# Interface mutations in a minibinder against Gp230

The surface of Gp230 that the binder covers is made up mainly of strands and their connecting loops. It includes a loop bearing adjacent valines, a pair of glutamates on a strand, and an exposed tryptophan. The binder is a 64-residue minibinder that meets this surface with two helices. All structures and outcomes described here are computed predictions, and they may not correspond to real binding.

Target sequence: MLRIVDEMNNEGTLIIKDEGNKLKFKIEEHNTGEEKTIKLGLKKLKKLYRSIDKYVNYDEIKRDDKDGCSYVLEKNKKFLEVELCVVNYGFVIGELTDSGRQDNWVVITVEDEEMEDILKELERKINELEGDTNEK

Starting binder sequence: MKKEMDEKEKRRLKNFIRRIKFLVKEIKNDKNVKRALFLISQLRYALKYFGLEELFKIILKYIF

Modelled complex:
């Protein structure tokens, strides 16, 4: 389990927990008591890992990245977004309307060191799931 | 506080300002306003971090 507390801008907590063959991401917003969750399996975890890794190592980013400033991952009328801010990151979980617009989202800020911890947690779970696949 | 911006931070600031401008242009509901306010607060924080807080109002005029 990884737990990240945002005490600066949008006071909240990001929690990343194992849940079977998935990782569960939850953001709790302290002032409102709102919380949102999304569960990601191996395929989407790999996409998320590569996107965050690209942000952390921006020098190696290719110009064909459409967003440049954020990465949005959608699943089952939910979304997870990583916003590339100037000195830190925005980590967002929310819902999609019937028309596909973002709604009812919560956000925390994540520092560089905390983003590194997220990358390690993603890598750990990806390796676990790929190891399980290779072992029958 | 004075801090030197490296090339990565300069690119991130440029792209971040463009992101906010795009979001502001696409405001069609209250949720875009809430997101824009969050990103604008992060802009102010970053400018303060680099001792460039005086540019905040100038950049806001560019965004809006």
């Amino acid at each position: 389990m990884l737990r990240i507390v945002d005490e600066m801008n949008n006071e909240g907590t990001l929690i990343i927990k194992d849940e079977g063959n998935k990782l569960k991401f939850k953001i709790e917003e302290h002032n409102t008591g709102e919380e949102k969750t999304i569960k990601l399996g191996l395929k989407k975890l790999k996409k998320l890992y590569r996107s965050i890794d690209k942000y952390v190592n921006y020098d190696e980013i290719k110009r064909d990245d459409k967003d440049g400033c954020s990465y949005v991952l959608e699943k089952n009328k939910k979304f997870l977004e990583v916003e590339l801010c100037v000195v830190n990151y925005g980590f967002v979980i929310g819902e999609l309307t019937d028309s596909g617009r973002q709604d009812n989202w919560v956000v925390i800020t994540v520092e560089d060191e905390e983003m590194e911890d997220i990358l390690k947690e993603l890598e750990r779970k990806i390796n676990e799931l790929e190891g399980d696949t290779n072992e029958k | 506080m004075k801090k030197e911006m490296d090339e990565k931070e300069k690119r991130r600031l440029k792209n971040f300002i463009r992101r906010i401008k795009f979001l502001v242009k696409e405001i069609k509901n209250d949720k875009n306003v809430k997101r824009a306010l969050f990103l604008i607060s992060q802009l102010r924080y970053a400018l303060k971090y680099f001792g460039l807080e005086e540019l905040f109002k100038i950049i806001l005029k560019y965004i809006f």

In the starting design, binder Arg12, Leu13 and Phe16 of helix 1 and Tyr45, Ala46, Tyr49 and Phe50 of helix 2 gather around target Val86 and Val87. Binder Arg19 and Arg35 form salt bridges with target Glu81 and Glu83. Every mutation is in the binder, and each mutant is compared with its parent, the best design up to that point.

## 1. Arginine 18 to valine

Changing arginine 18 to valine in helix 1 gives a mutant that ranks lower. Arg18 only grazes target Asp67, yet the mutant cannot be placed reliably on the target. So faint a contact explains little, although valine's low preference for helices may contribute.

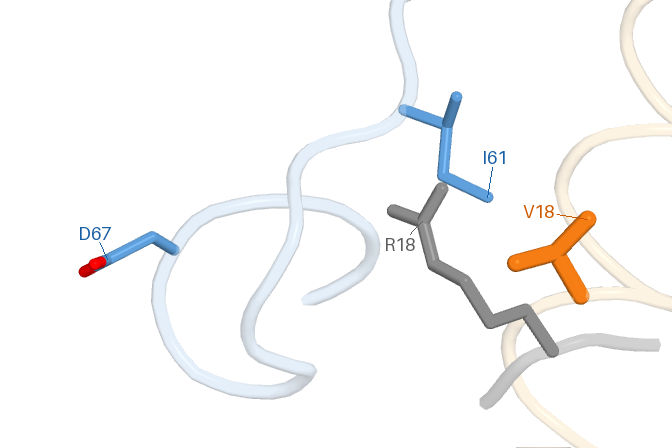
Arginine 18 (gray, the old side chain) to valine (orange, the new one), with target Ile61 and Asp67 in blue. These views use one predicted model apiece and draw its polar contacts as dashes; only those that persist from model to model count as bonds in the text.

## 2. Lysine 34 to glutamine

The lysine 34 to glutamine mutant ranks lower than the parent. Lys34, in helix 2, lies against target Trp105, and with glutamine the binding mode becomes uncertain. Lysine's long, positively charged side chain plausibly suits the aromatic ring better than a shorter, neutral amide.

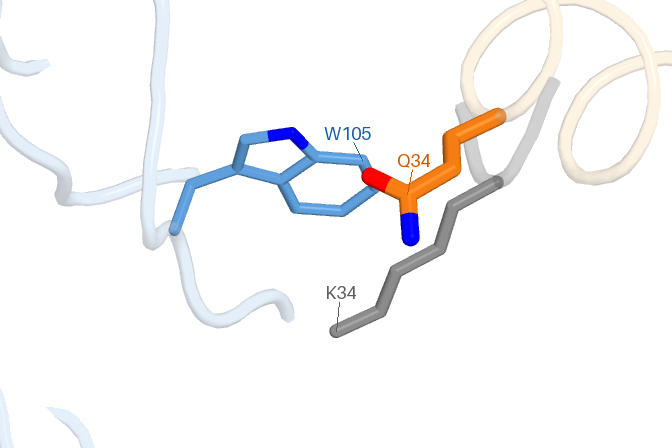
Lysine 34 to glutamine, beside target Trp105.

## 3. Phenylalanine 50 to tryptophan

Mutating phenylalanine 50 to tryptophan lowers the ranking. Phe50 of helix 2 makes a nonpolar contact with target Val87, whereas the mutant yields no dependable complex. The larger ring may fit poorly beside the valine loop.

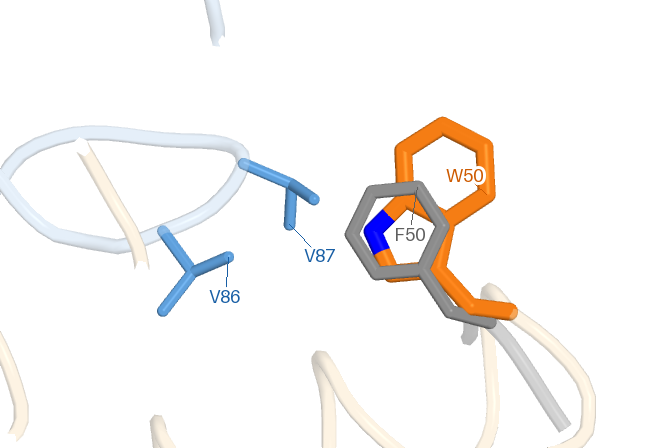
Phenylalanine 50 to tryptophan, with target Val86 and Val87.

## 4. Asparagine 29 to aspartate

With asparagine 29 changed to aspartate, the design ranks lower. Asn29, in the loop between the helices, brushes target Arg101. An acid might be expected to pair with that arginine, but the mutant's placement is uncertain, and the contacts leave the result unexplained.

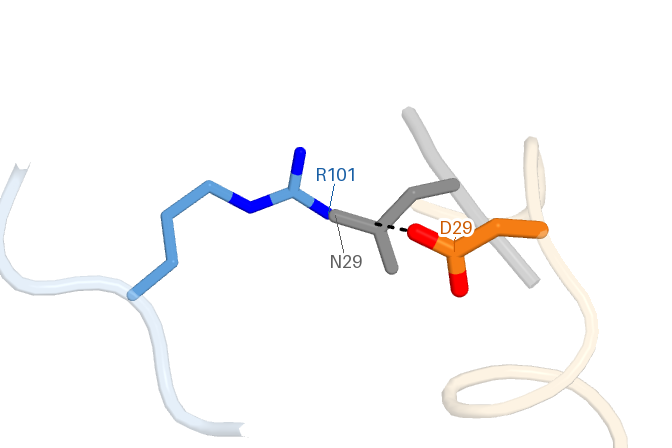
Asparagine 29 to aspartate, near target Arg101.

## 5. Arginine 12 to phenylalanine

Arginine 12 to phenylalanine, in helix 1, ranks lower. Arg12 rests against target Leu84 and Val86 and hydrogen bonds to the backbone of Cys85, Val86 and Asn88. A phenyl ring cannot donate such bonds, which may be why no convincing complex emerges.

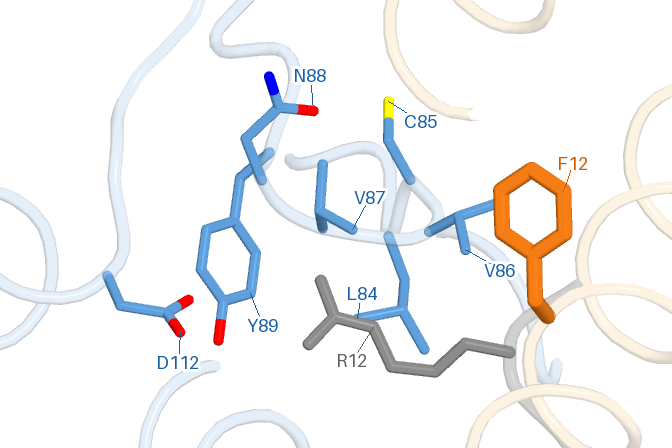
Arginine 12 to phenylalanine, overlaid on the parent's pose, with target Leu84 through Tyr89.

## 6. Lysine 28 to tryptophan and glutamine 42 to lysine

Together, lysine 28 to tryptophan and glutamine 42 to lysine rank lower than the parent. Lys28 in the binder's loop scarcely reaches target Arg101, while Gln42 in helix 2 contacts target Cys85 and hydrogen bonds to Asn88. The mutant has no well-defined position. Losing the glutamine's contacts is a possible cause, but neither mutation is tested alone.

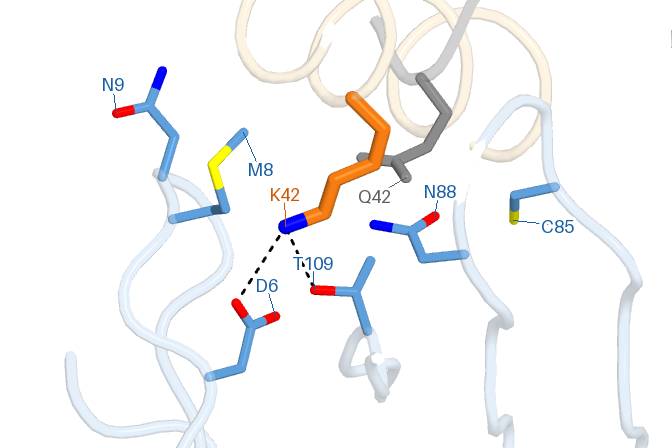
Glutamine 42 to lysine, with target Met8, Cys85, Asn88 and Thr109.

## 7. Arginine 12 to lysine and tyrosine 49 to aspartate

The mutant combining arginine 12 to lysine with tyrosine 49 to aspartate ranks lower. Both parent residues engage the target's valine loop, Arg12 along its backbone and Tyr49 at Val87, and the mutant cannot be positioned with confidence. Lysine offers fewer hydrogen-bond donors, and aspartate puts a charge beside a nonpolar side chain, so either could be responsible.

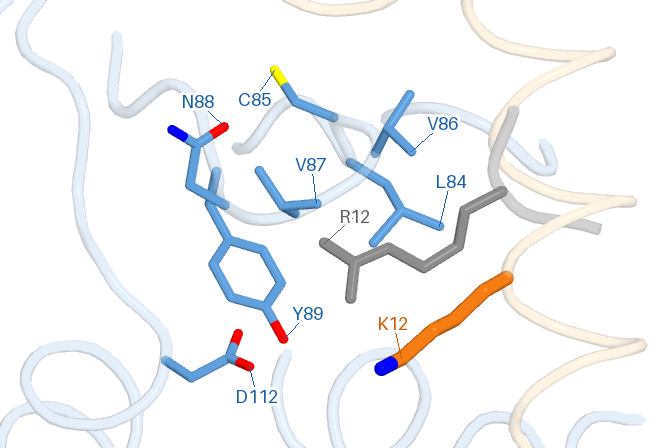
Arginine 12 to lysine, overlaid on the parent's pose, with target Leu84 through Tyr89.

## 8. Lysine 31 to glycine

Changing lysine 31 to glycine ranks higher, and this mutant replaces the starting design as the parent. Lys31, at the start of helix 2, only skims target Gln102 and Trp105, and Gly31 makes no consistent contact. The contacts do not account for the gain, though removing a positive charge from the region of target Arg101 may help.

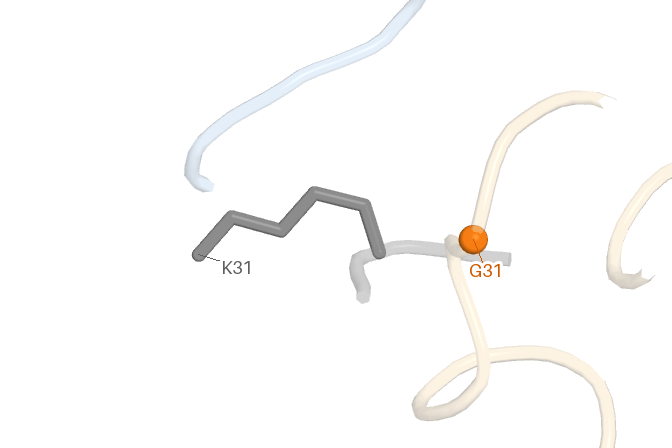
Lysine 31 to glycine, with the old binder overlaid on the new pose and no target residue close enough to draw.

## 9. Arginine 12 to histidine and phenylalanine 50 to leucine

Arginine 12 to histidine, paired with phenylalanine 50 to leucine, ranks lower. His12 still touches target Leu84 and Val86 but loses the arginine's hydrogen bonds to the target backbone. Leu50 keeps the contact with target Val87. The missing bonds are the likelier cause, since every mutant that replaces Arg12 ranks lower, but the smaller leucine may also contribute.

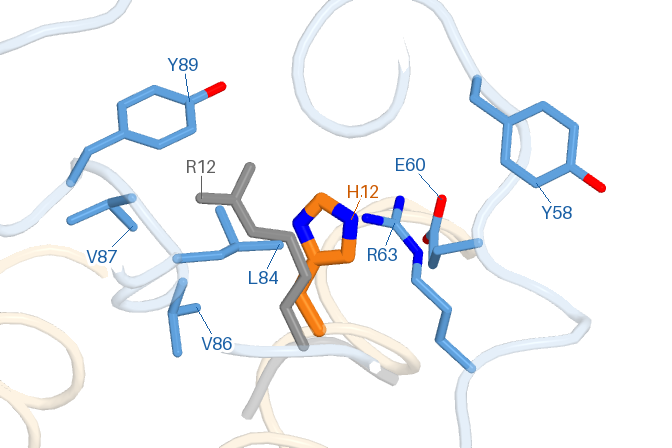
Arginine 12 to histidine, with target Leu84, Val86, Val87 and Tyr89.

## 10. Glutamate 26 to asparagine and phenylalanine 38 to tryptophan

The combination of glutamate 26 to asparagine and phenylalanine 38 to tryptophan ranks higher, and both mutations are carried forward. Position 26 in helix 1 has no persistent target contact before or after. In helix 2, Phe38 touches target Val107 and Thr109, whereas Trp38 spreads over Glu83, Cys85, Gly90 and Val107 and hydrogen bonds to Glu11. Elsewhere, binder Lys8 and Arg11 gain polar contacts with target Val56 and Asp59, while binder Tyr45 leaves target Val87. A broader ring with a hydrogen-bond donor plausibly suits this partly polar surface, although its effect is not isolated.

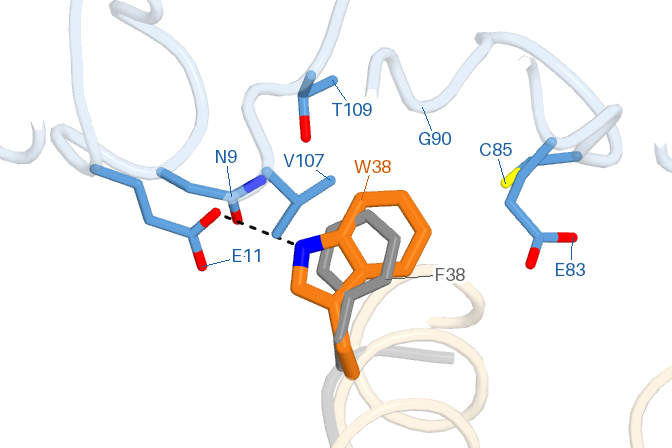
Phenylalanine 38 to tryptophan, with target Glu11, Glu83, Cys85, Gly90, Val107 and Thr109.

## 11. Arginine 19 to lysine

The arginine 19 to lysine mutant ranks lower. From helix 1, Arg19 touches target Gly68 and bridges Glu81 and Glu83, while Lys19 pairs only with Glu83. Binder Trp38 also loses its hydrogen bond to target Glu11. Arginine's broad guanidinium group appears better able to span the neighboring acids.

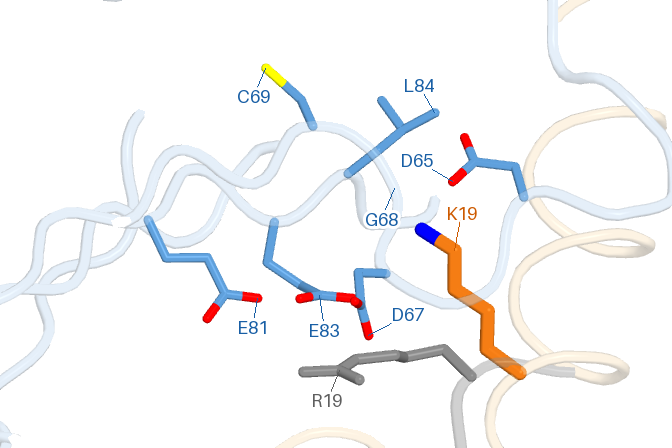
Arginine 19 to lysine, with target Gly68, Glu81 and Glu83.

## 12. Asparagine 32 to glutamate

With asparagine 32 changed to glutamate, the mutant ranks far higher and becomes the parent. Asn32, early in helix 2, has no stable partner, but Glu32 forms a salt bridge with target Arg101. Nearby, the backbones of binder Asn26 and Gly31 gain hydrogen bonds to target Arg101 and Asp103, respectively, and binder Lys28 settles against Arg101. Binder Lys8 and Arg11 give up contacts with target Val56 and Asp59. The new charge pair seems to anchor the binder's loop region, outweighing those losses.

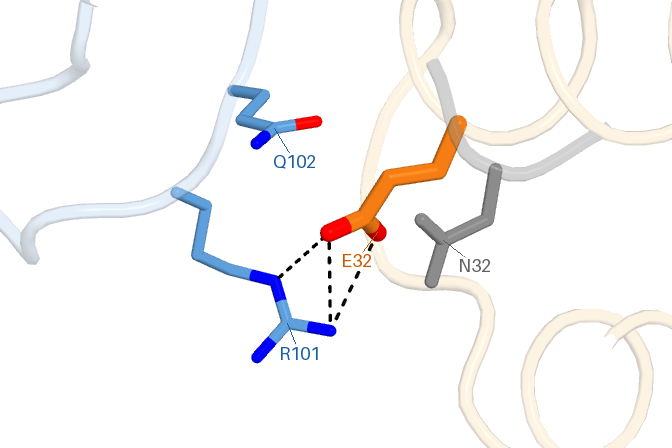
Asparagine 32 to glutamate, with target Arg101 and Gln102.

## 13. Arginine 18 to leucine and arginine 19 to lysine

Arginine 18 to leucine together with arginine 19 to lysine ranks about level with the parent, which is retained. Neither residue at position 18 holds a target contact. Lys19 keeps the salt bridge to target Glu83 and loses Glu81, but now hydrogen bonds to the backbone of Gly68 and Leu84. These bonds, leucine's preference for helices or the changed parent could explain why lysine is tolerated here.

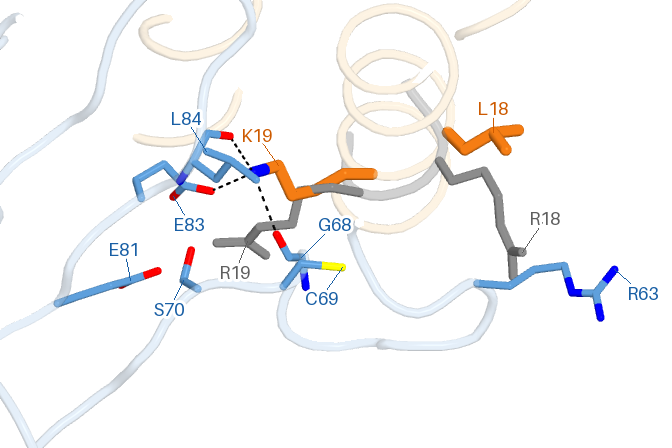
Arginine 18 to leucine and arginine 19 to lysine, with target Gly68, Glu81, Glu83 and Leu84.

## 14. Asparagine 29 to aspartate and arginine 35 to lysine

Mutating asparagine 29 to aspartate and arginine 35 to lysine lowers the ranking. Position 29 trades a hydrogen bond to the backbone of target Gln102 for a salt bridge with Arg101. Lys35, in helix 2, retains target Glu81, Gln102 and Trp105 but loses Glu83 and Val92. The backbone hydrogen bonds from binder Asn26 and Gly31 to the target also disappear. Asp29 may disturb the arrangement around Arg101, and lysine may cover the acids less well; the effects cannot be separated.

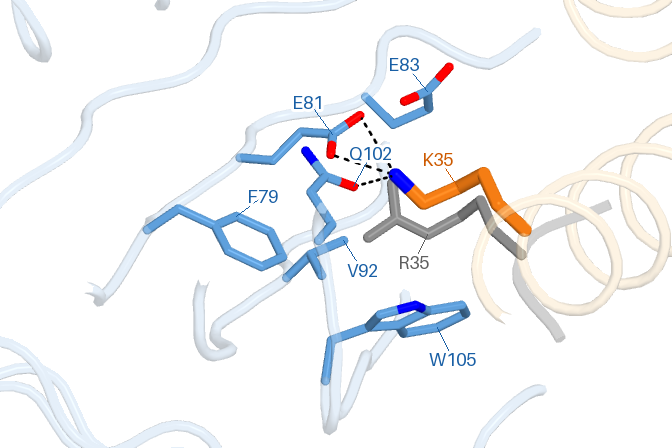
Arginine 35 to lysine, with target Glu81, Glu83, Val92, Gln102 and Trp105.

## 15. Phenylalanine 16 to leucine and glutamate 32 to asparagine

The mutant carrying phenylalanine 16 to leucine and glutamate 32 to asparagine ranks far lower. Phe16 in helix 1 sits against target Cys85 and Val86, while Leu16 makes only glancing contact with Leu84 and Val86. Asn32 forfeits the salt bridge to target Arg101, and binder Asn26 loses its backbone bond to the same residue. Reversing the large gain of mutant 12 probably explains much of the drop, leaving the leucine's share unknown.

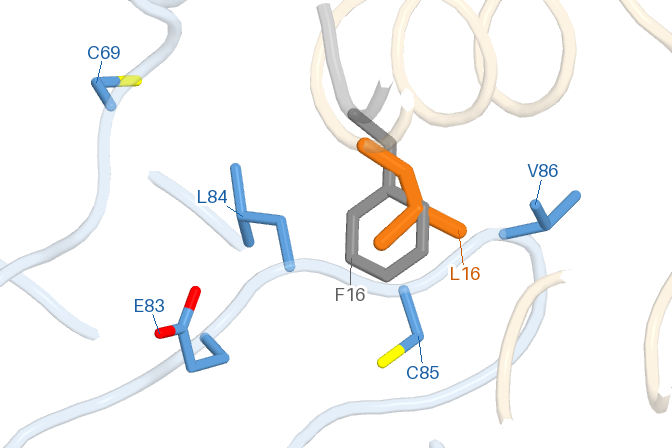
Phenylalanine 16 to leucine, with target Leu84, Cys85 and Val86.

## 16. Glycine 31 to tryptophan

Glycine 31 to tryptophan leaves the ranking essentially unchanged and is not kept. The Gly31 backbone hydrogen bonds to target Asp103 and Trp105, whereas Trp31 lies across Asp103, Asn104 and Trp105. Binder Asn29 and Lys34 lose hydrogen bonds to the target backbone, and binder Trp38 loses touch with target Trp105. Gains and losses appear to cancel, suggesting that position 31 need not be small.

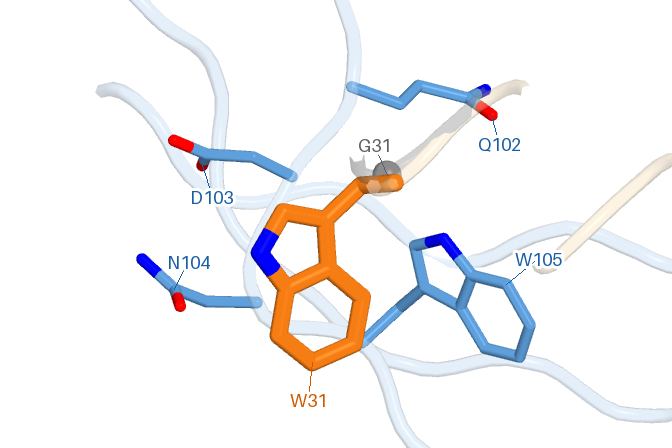
Glycine 31 to tryptophan, with target Gln102 through Trp105.

## The final design and what Gp230 favors

The best design is mutant 12, which ranks far higher than the start and has a confidently predicted interface. It carries glutamate 26 to asparagine, lysine 31 to glycine, asparagine 32 to glutamate and phenylalanine 38 to tryptophan.

Final binder sequence: MKKEMDEKEKRRLKNFIRRIKFLVKNIKNDGEVKRALWLISQLRYALKYFGLEELFKIILKYIF

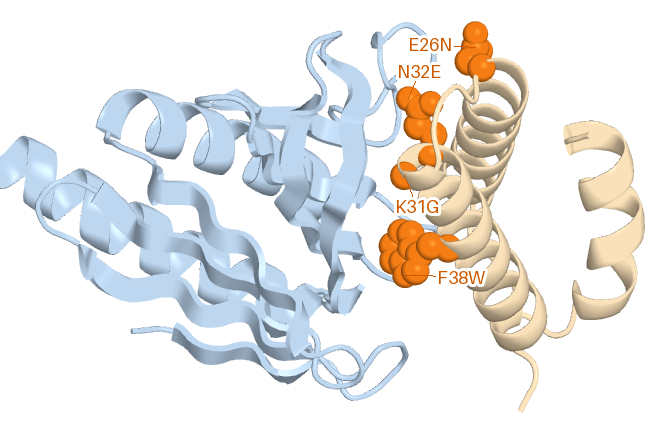
The final complex, with the target in pale blue, the binder in pale orange and the side chains that differ from the start as orange spheres.

The predictions favor a binder that surrounds target Val86 and Val87 with nonpolar and aromatic side chains, including Phe16, Tyr49 and Phe50, while Arg12 hydrogen bonds to that loop's backbone. Opposite target Glu81 and Glu83, they favor arginines at binder positions 19 and 35, each able to span the acids, although lysine at 19 is tolerated in one combination. Binder Lys34 suits target Trp105, and tryptophan at binder position 38, introduced together with Asn26, covers the adjacent strand surface. The clearest predicted gain comes from glutamate at binder position 32 facing target Arg101. Beside it, position 31 does better with glycine than lysine and also accepts tryptophan.

The predictions disfavor replacing binder Arg12, as well as valine at 18, aspartate at 29, glutamine at 34 and tryptophan at 50. Charge matching alone appears insufficient: an acid near target Arg101 is favored at binder position 32 but not at 29, so its placement matters as much as its sign.